Nanobody designs against a Bacteroidota VapC family toxin

The target is a type II toxin-antitoxin system VapC family toxin from Bacteroidota, possibly one domain of it: MGTQYLIDTNTVIEFLGGTLPPGGSIWVQNVINNNSHYLSVINQIELLSYNGSASENQILLDFIAATNVLSLTDDVVQKTINLRKQYKIKLPDAIIAATALVYDLTLVTRNISDFQKIESLVCINAHEQVE

The starting nanobody, numbered sequentially along its chain: QVQLQESGGGLVQAGGSLRLSCAGSGRFSESYIIAWFRQAPGKEREFVSSIFLLIGSTVYRDSVKGRFTIARDNAANAVYLQMNSLKPEDTAVYYCAASRFFEGRRYWGQGTQVTVSS

Predicted complex (target, then binder):
């Protein structure tokens, strides 16, 4: 019955970097502690493309290893195609939205405006969460 | 700017133990990564261990895994490095470093000498 979340790259960066408001940071921590967090393959690529210190790189590897990273399945690919036929949406964003829709996940993003046109997609912003 | 103060260095016989401590000028933000580096004479400064305070993630150089432990000491508002089974090869000046995740800028302590005699 609990909500499951697809966490976008910027939210992960803001959580790890300490730039979320205190309520948002606690909320994200609870989602992680409840094992309710997922990443798309786009989010994995974006995070691991960061060229950081050895410590930072290992922290990101460990974070991703502890997370459920969702594959580009045939269902996700087909949904991505349909979304791009229906909406003006960039390919990476279409894959993220399609992943959330296929797996019935709430998308956690600060960039609501890019996704709000997709009526079936539930989006929330971690900055606005209170705990 | 964070100011860091190392303590706990000294002379110890091979097989012995030392505990290094790194205290900040103020409370460390949870977003800090606290790391230990070391530099032996004539060598490049090398990573030893780190802890990410937010989630407690630790990283160790392979050569120190199982012998060294990094941890936060909440009571002392410090990060320590417990060094066991010390070898002459561990002889170096040990430096504490602090950085915020994703920020790139690193703040350094002045260093503390560790000497391991055979």

All structures here are computed, and every gain, loss or tie in binding is a prediction rather than a measurement.

1. The serine 57 to threonine variant, altered in CDR2, should bind the target more tightly than the starting design. Ser57 only grazes the target's Ile59 and Asp62, whereas Thr57 rests against Gln58, Ile59 and Asp62 and hydrogen-bonds to Asp62. The added methyl group plausibly fills space along this helix while holding the hydroxyl toward the carboxylate. The binder's Ser31 loses its contact with target Gly17, but the design still becomes the template for further substitutions.

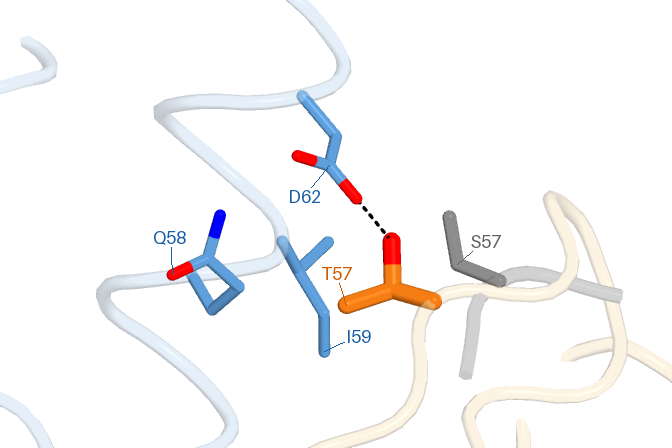
Serine 57 to threonine beside target Gln58, Ile59 and Asp62, with the old side chain in gray, the new one in orange and the target's residues in blue. The close-ups each come from a single predicted structure, whose polar contacts are dashed; the text goes by what most predictions agree on, which may be fewer bonds.

2. With valine 59 to serine in CDR2, affinity for the target will probably fall sharply. Val59 lies against the target's Gln58, which the smaller, polar serine hardly reaches. The branched hydrocarbon seems to provide a useful cover for the glutamine side chain. The template keeps valine.

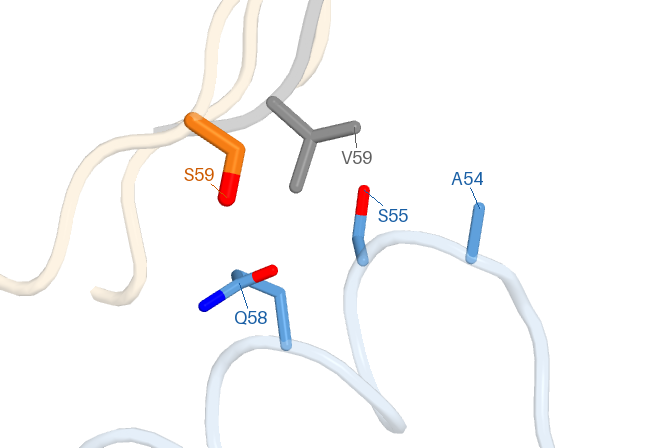
Valine 59 to serine, with target Ala54, Ser55 and Gln58.

3. Flagging threonine 57 to glutamine with phenylalanine 101 to isoleucine — probably far looser than the template. The pair gives up both the threonine that bonds to target Asp62 and a CDR3 ring that contacts target Leu16, Glu56, Ile59 and Leu60. The variant cannot be placed reliably on the target, so its contacts are unknown. Either substitution could be responsible, and neither is kept.

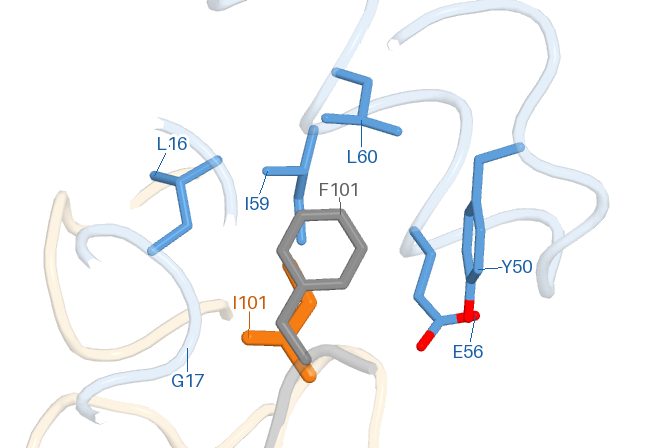
Phenylalanine 101 to isoleucine, with target Leu16, Gly17, Tyr50, Glu56, Ile59 and Leu60.

4. The phenylalanine 102 to leucine variant should hold the target more tightly than the template. Like the phenylalanine, this CDR3 leucine contacts the target's Ile13 and Tyr50 and makes a backbone hydrogen bond to Glu56, but it also nestles against Glu56. The binder's Ser31 and Phe101 both pick up contact with target Gly17. A smaller, more flexible hydrophobic side chain may let the loop settle closer. This design becomes the template.

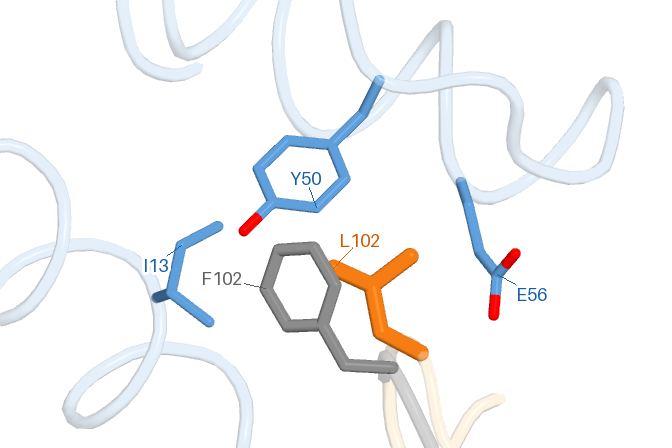
Phenylalanine 102 to leucine, with target Ile13, Tyr50 and Glu56.

5. With isoleucine 55 to asparagine and valine 59 to serine together, affinity will probably drop steeply. In the template, these CDR2 residues cover the target's Phe63 and Gln58, respectively. Both turn polar here, and no dependable binding geometry emerges. Ser59 is already very unfavorable in design 2, so the result says little about Asn55 itself. The template stands.

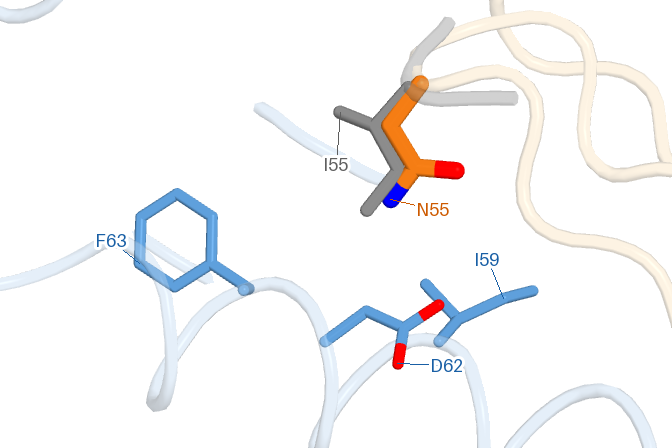
Isoleucine 55 to asparagine near target Ile59, Asp62 and Phe63, with the variant laid onto the template's pose.

6. Flagging serine 31 to alanine in CDR1 — probably indistinguishable from the template in binding. Ser31 sits against the target's Gly17, while Ala31 only brushes Leu16, Gly17 and Gly18, where a helix gives way to a loop. The hydroxyl and the closer contact apparently contribute little. With nothing gained, serine stays.

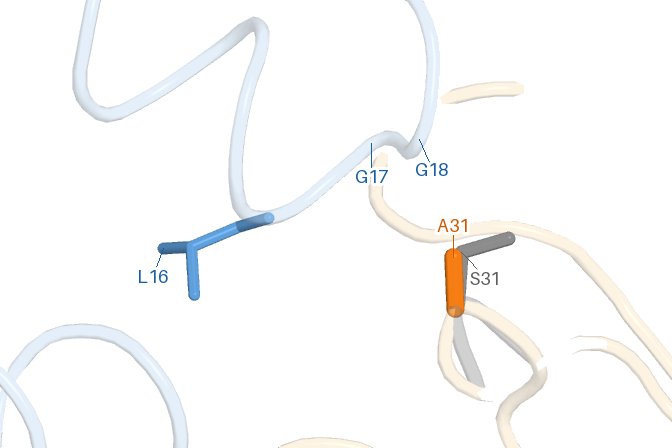
Serine 31 to alanine, with target Leu16, Gly17 and Gly18.

7. The phenylalanine 101 to valine variant should bind much less tightly than the template. The Phe101 ring bridges two target helices, meeting Leu16 and Gly17 on one and Glu56, Ile59 and Leu60 on the other. With valine, the modelled complex is too uncertain to interpret. Valine is hydrophobic too, so the likely problem is that it lacks the reach and flat shape needed to span this patch. Phe101 is retained.

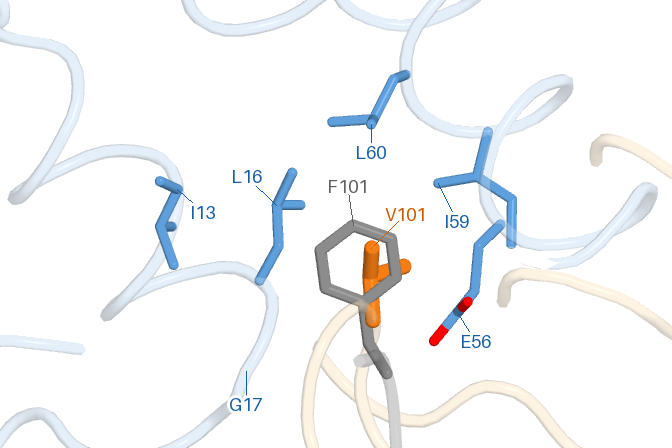
Phenylalanine 101 to valine, with target Ile13, Leu16, Gly17, Glu56, Ile59 and Leu60.

8. If isoleucine 33 to methionine is combined with phenylalanine 52 to asparagine, affinity will probably decrease greatly. Ile33 in CDR1 and Phe52 in CDR2 both press on the target's Ile59, and Phe52 also reaches Leu16. The variant has no trustworthy placement. A small amide would cover these aliphatic side chains poorly, and a flexible methionine may fit less snugly than isoleucine, but the two effects cannot be separated. Both substitutions are dropped.

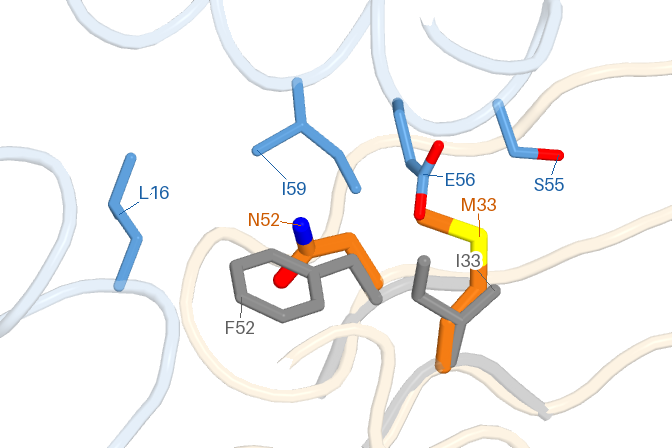
Isoleucine 33 to methionine and phenylalanine 52 to asparagine near target Leu16, Ser55, Glu56 and Ile59, with the variant laid onto the template's pose.

9. Flagging isoleucine 33 to tyrosine with threonine 58 to histidine — predicted to bind much more loosely than the template. Ile33 leans on the target's Ile59, whereas Thr58 in CDR2 only skims the target's Gln58. How the variant would sit is unresolved. A bulky tyrosine might crowd the helix, although the histidine could also disturb CDR2. The template is unchanged.

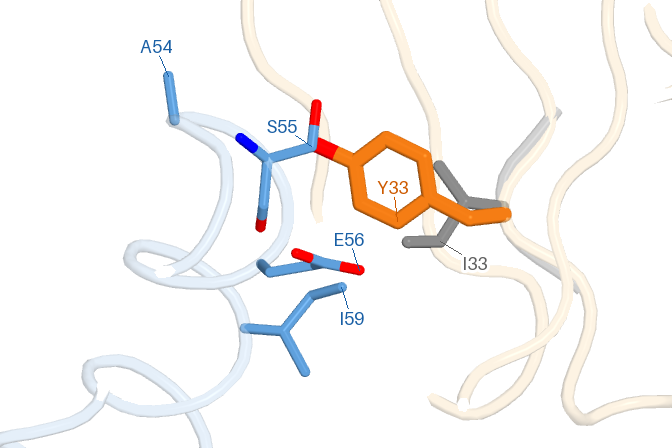
Isoleucine 33 to tyrosine near target Ala54, Ser55, Glu56 and Ile59, with the variant laid onto the template's pose.

10. The threonine 57 to valine variant should bind far more weakly than the template. Valine has nearly the shape of threonine and still contacts the target's Gln58, Ile59 and Asp62, but it cannot hydrogen-bond to Asp62. The binder's Ile55 also loses contact with target Phe63. Together with design 1, this suggests that the position needs a well-placed hydroxyl, and that a purely nonpolar group suits the neighboring carboxylate poorly. Thr57 stays.

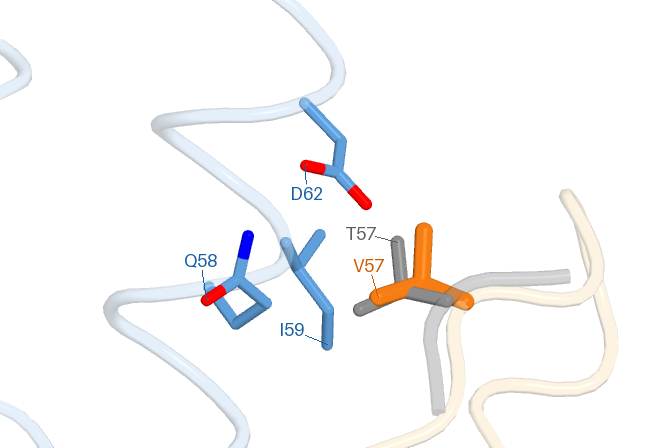
Threonine 57 to valine, with target Gln58, Ile59 and Asp62.

11. With phenylalanine 52 to tyrosine, affinity will probably stay about where it is. The ring keeps its contacts with the target's Leu16 and Ile59, and the new hydroxyl hydrogen-bonds to the Leu16 backbone. Meanwhile, the binder's Ile55 comes away from target Phe63. That loss, or the cost of stripping water from the hydroxyl, may cancel the benefit of the bond. The template keeps phenylalanine.

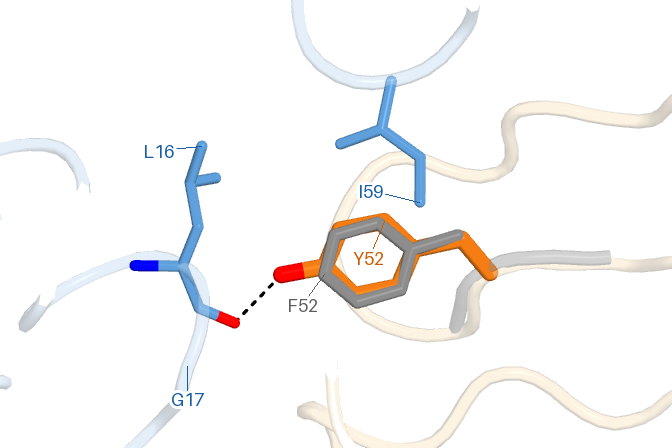
Phenylalanine 52 to tyrosine, with target Leu16, Gly17 and Ile59.

12. Flagging serine 50 to histidine in CDR2 — probably far looser than the template. The binder's Ser50 hydrogen-bonds to the target's Ser55, and with histidine no credible arrangement of the complex is found. An imidazole can also form hydrogen bonds, but it is probably too large for a gap that suits a serine hydroxyl. The substitution is not kept.

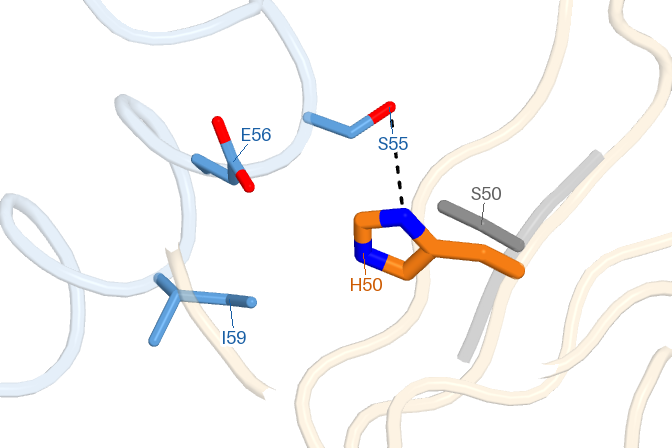
Serine 50 to histidine, with target Ser55, Glu56 and Ile59.

13. The variant with serine 99 to lysine and glutamate 103 to glycine, both in CDR3, should bind more tightly than the template. Ser99 has no consistent contact with the target, whereas Lys99 forms a salt bridge with Glu56. Position 103 is only marginally in contact with that target glutamate before and after, but glycine removes a nearby negative charge and may free the loop. Both substitutions plausibly improve the charge match, and neither can be credited alone. The pair is carried forward as the new template.

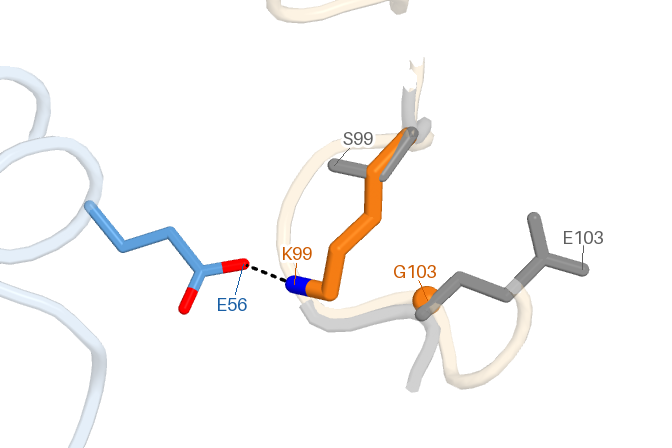
Serine 99 to lysine and glutamate 103 to glycine, with target Glu56.

14. With isoleucine 55 to histidine, affinity will probably fall a long way. Ile55 lies against the target's Phe63, while His55 makes only glancing contact with Phe15, Leu16 and Phe63. Next door, the binder's Leu54 loses its hold on target Leu16. A polar ring seems a poor match for this hydrophobic patch and may unsettle the tip of CDR2. Isoleucine remains.

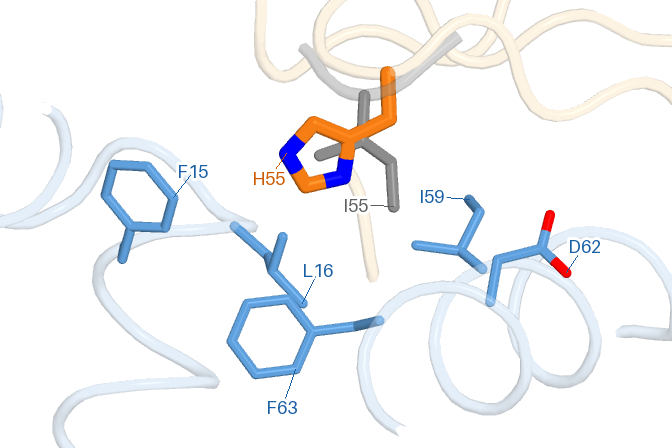
Isoleucine 55 to histidine, with target Phe15, Leu16, Ile59, Asp62 and Phe63.

15. Flagging phenylalanine 101 to tyrosine with leucine 102 to isoleucine — probably much looser than the template. Phe101 spans the two target helices, and Leu102 contacts the target's Ile13, Tyr50 and Glu56. The variant's position on the target is too doubtful to assign contacts. The added hydroxyl could intrude on a nonpolar surface, or branching closer to the backbone could reshape CDR3. Neither substitution is adopted.

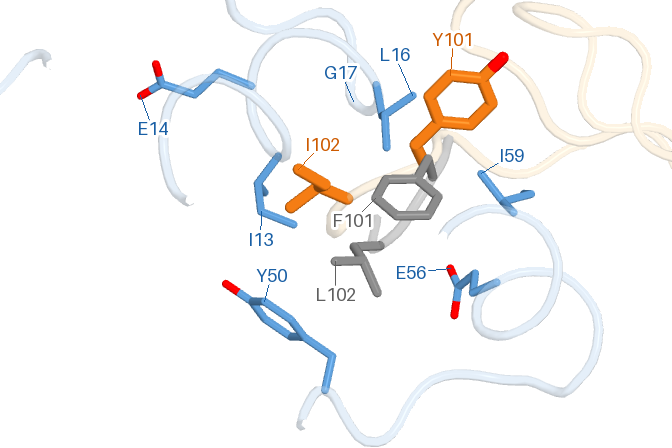
Phenylalanine 101 to tyrosine and leucine 102 to isoleucine near target Ile13, Leu16, Tyr50, Glu56 and Ile59, with the variant laid onto the template's pose.

16. The phenylalanine 101 to alanine variant should bind far less tightly than the template. The nanobody shifts on the target. Ala101 touches Leu16 and Ile59 and forms a backbone-to-backbone hydrogen bond with Leu16, but the ring's contacts with Gly17, Glu56 and Leu60 are gone. The binder's Glu30 now meets target Gln29, including through a backbone hydrogen bond, and Ser31 moves from target Gly17 to Leu16. The binder's Ile33 leaves target Glu56, and Ser50 loses its bond to target Ser55. The new contacts apparently cannot make up for the ring and the arrangement it supports, so the template stands.

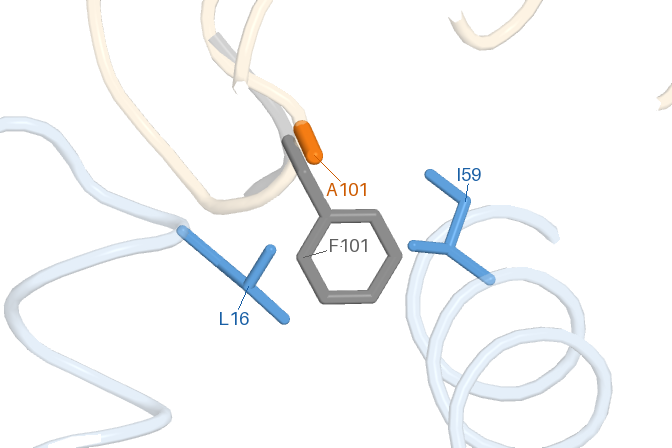
Phenylalanine 101 to alanine beside target Leu16 and Ile59, with the template laid onto the new pose.

17. With phenylalanine 101 to tyrosine alone, affinity will probably decrease sharply. No reliable complex is obtained, although only a hydroxyl is added. The ring's place among the target's Leu16, Ile59 and Leu60 probably offers neither room nor a partner for a polar group. This substitution could by itself account for design 15, leaving the effect of Ile102 unknown. Phe101 stays.

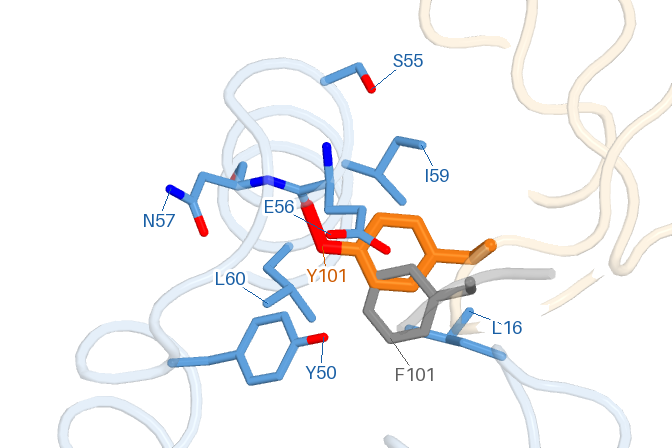
Phenylalanine 101 to tyrosine, with target Leu16, Tyr50, Ser55, Glu56, Asn57, Ile59 and Leu60.

Design 13 is the best overall, with a confidently modelled interface and much tighter predicted binding than the start. It carries serine 57 to threonine, serine 99 to lysine, phenylalanine 102 to leucine and glutamate 103 to glycine.

Its sequence: QVQLQESGGGLVQAGGSLRLSCAGSGRFSESYIIAWFRQAPGKEREFVSSIFLLIGTTVYRDSVKGRFTIARDNAANAVYLQMNSLKPEDTAVYYCAAKRFLGGRRYWGQGTQVTVSS

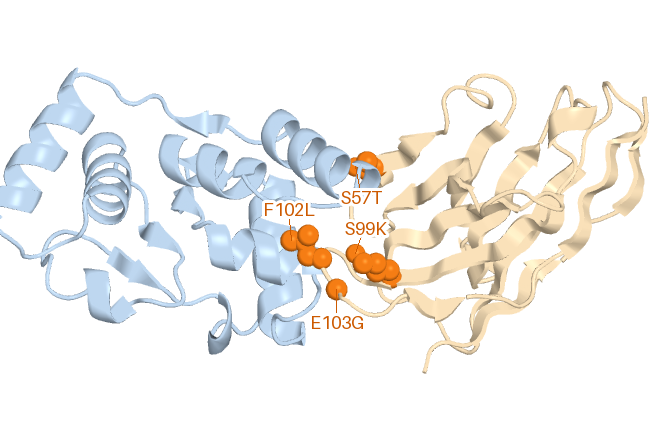
The final complex, with the target in pale blue, the binder in pale orange and the side chains that differ from the start as orange spheres.

The predictions favor a binder that covers the hydrophobic surface around the target's Leu16, Ile59 and Leu60 with closely fitted side chains. Binder position 101 wants phenylalanine, since valine, alanine and tyrosine each fare far worse. Leucine is preferred to phenylalanine at 102, facing target Ile13 and Tyr50. Either phenylalanine or tyrosine serves at 52. The binder's Ile55 and Val59 supply nonpolar cover for target Phe63 and Gln58. Its Ile33 and Leu54 complete the hydrophobic contact, though neither is varied alone, and position 31 accepts serine or alanine.

Around this core, the predictions favor specific polar partners on the binder: Thr57 for target Asp62, a small Ser50 for target Ser55, and Lys99 together with Gly103 near target Glu56. They argue against shrinking or hydroxylating the ring at 101, putting polar side chains at 55 or 59, removing the hydroxyl at 57, and adding bulk at 50.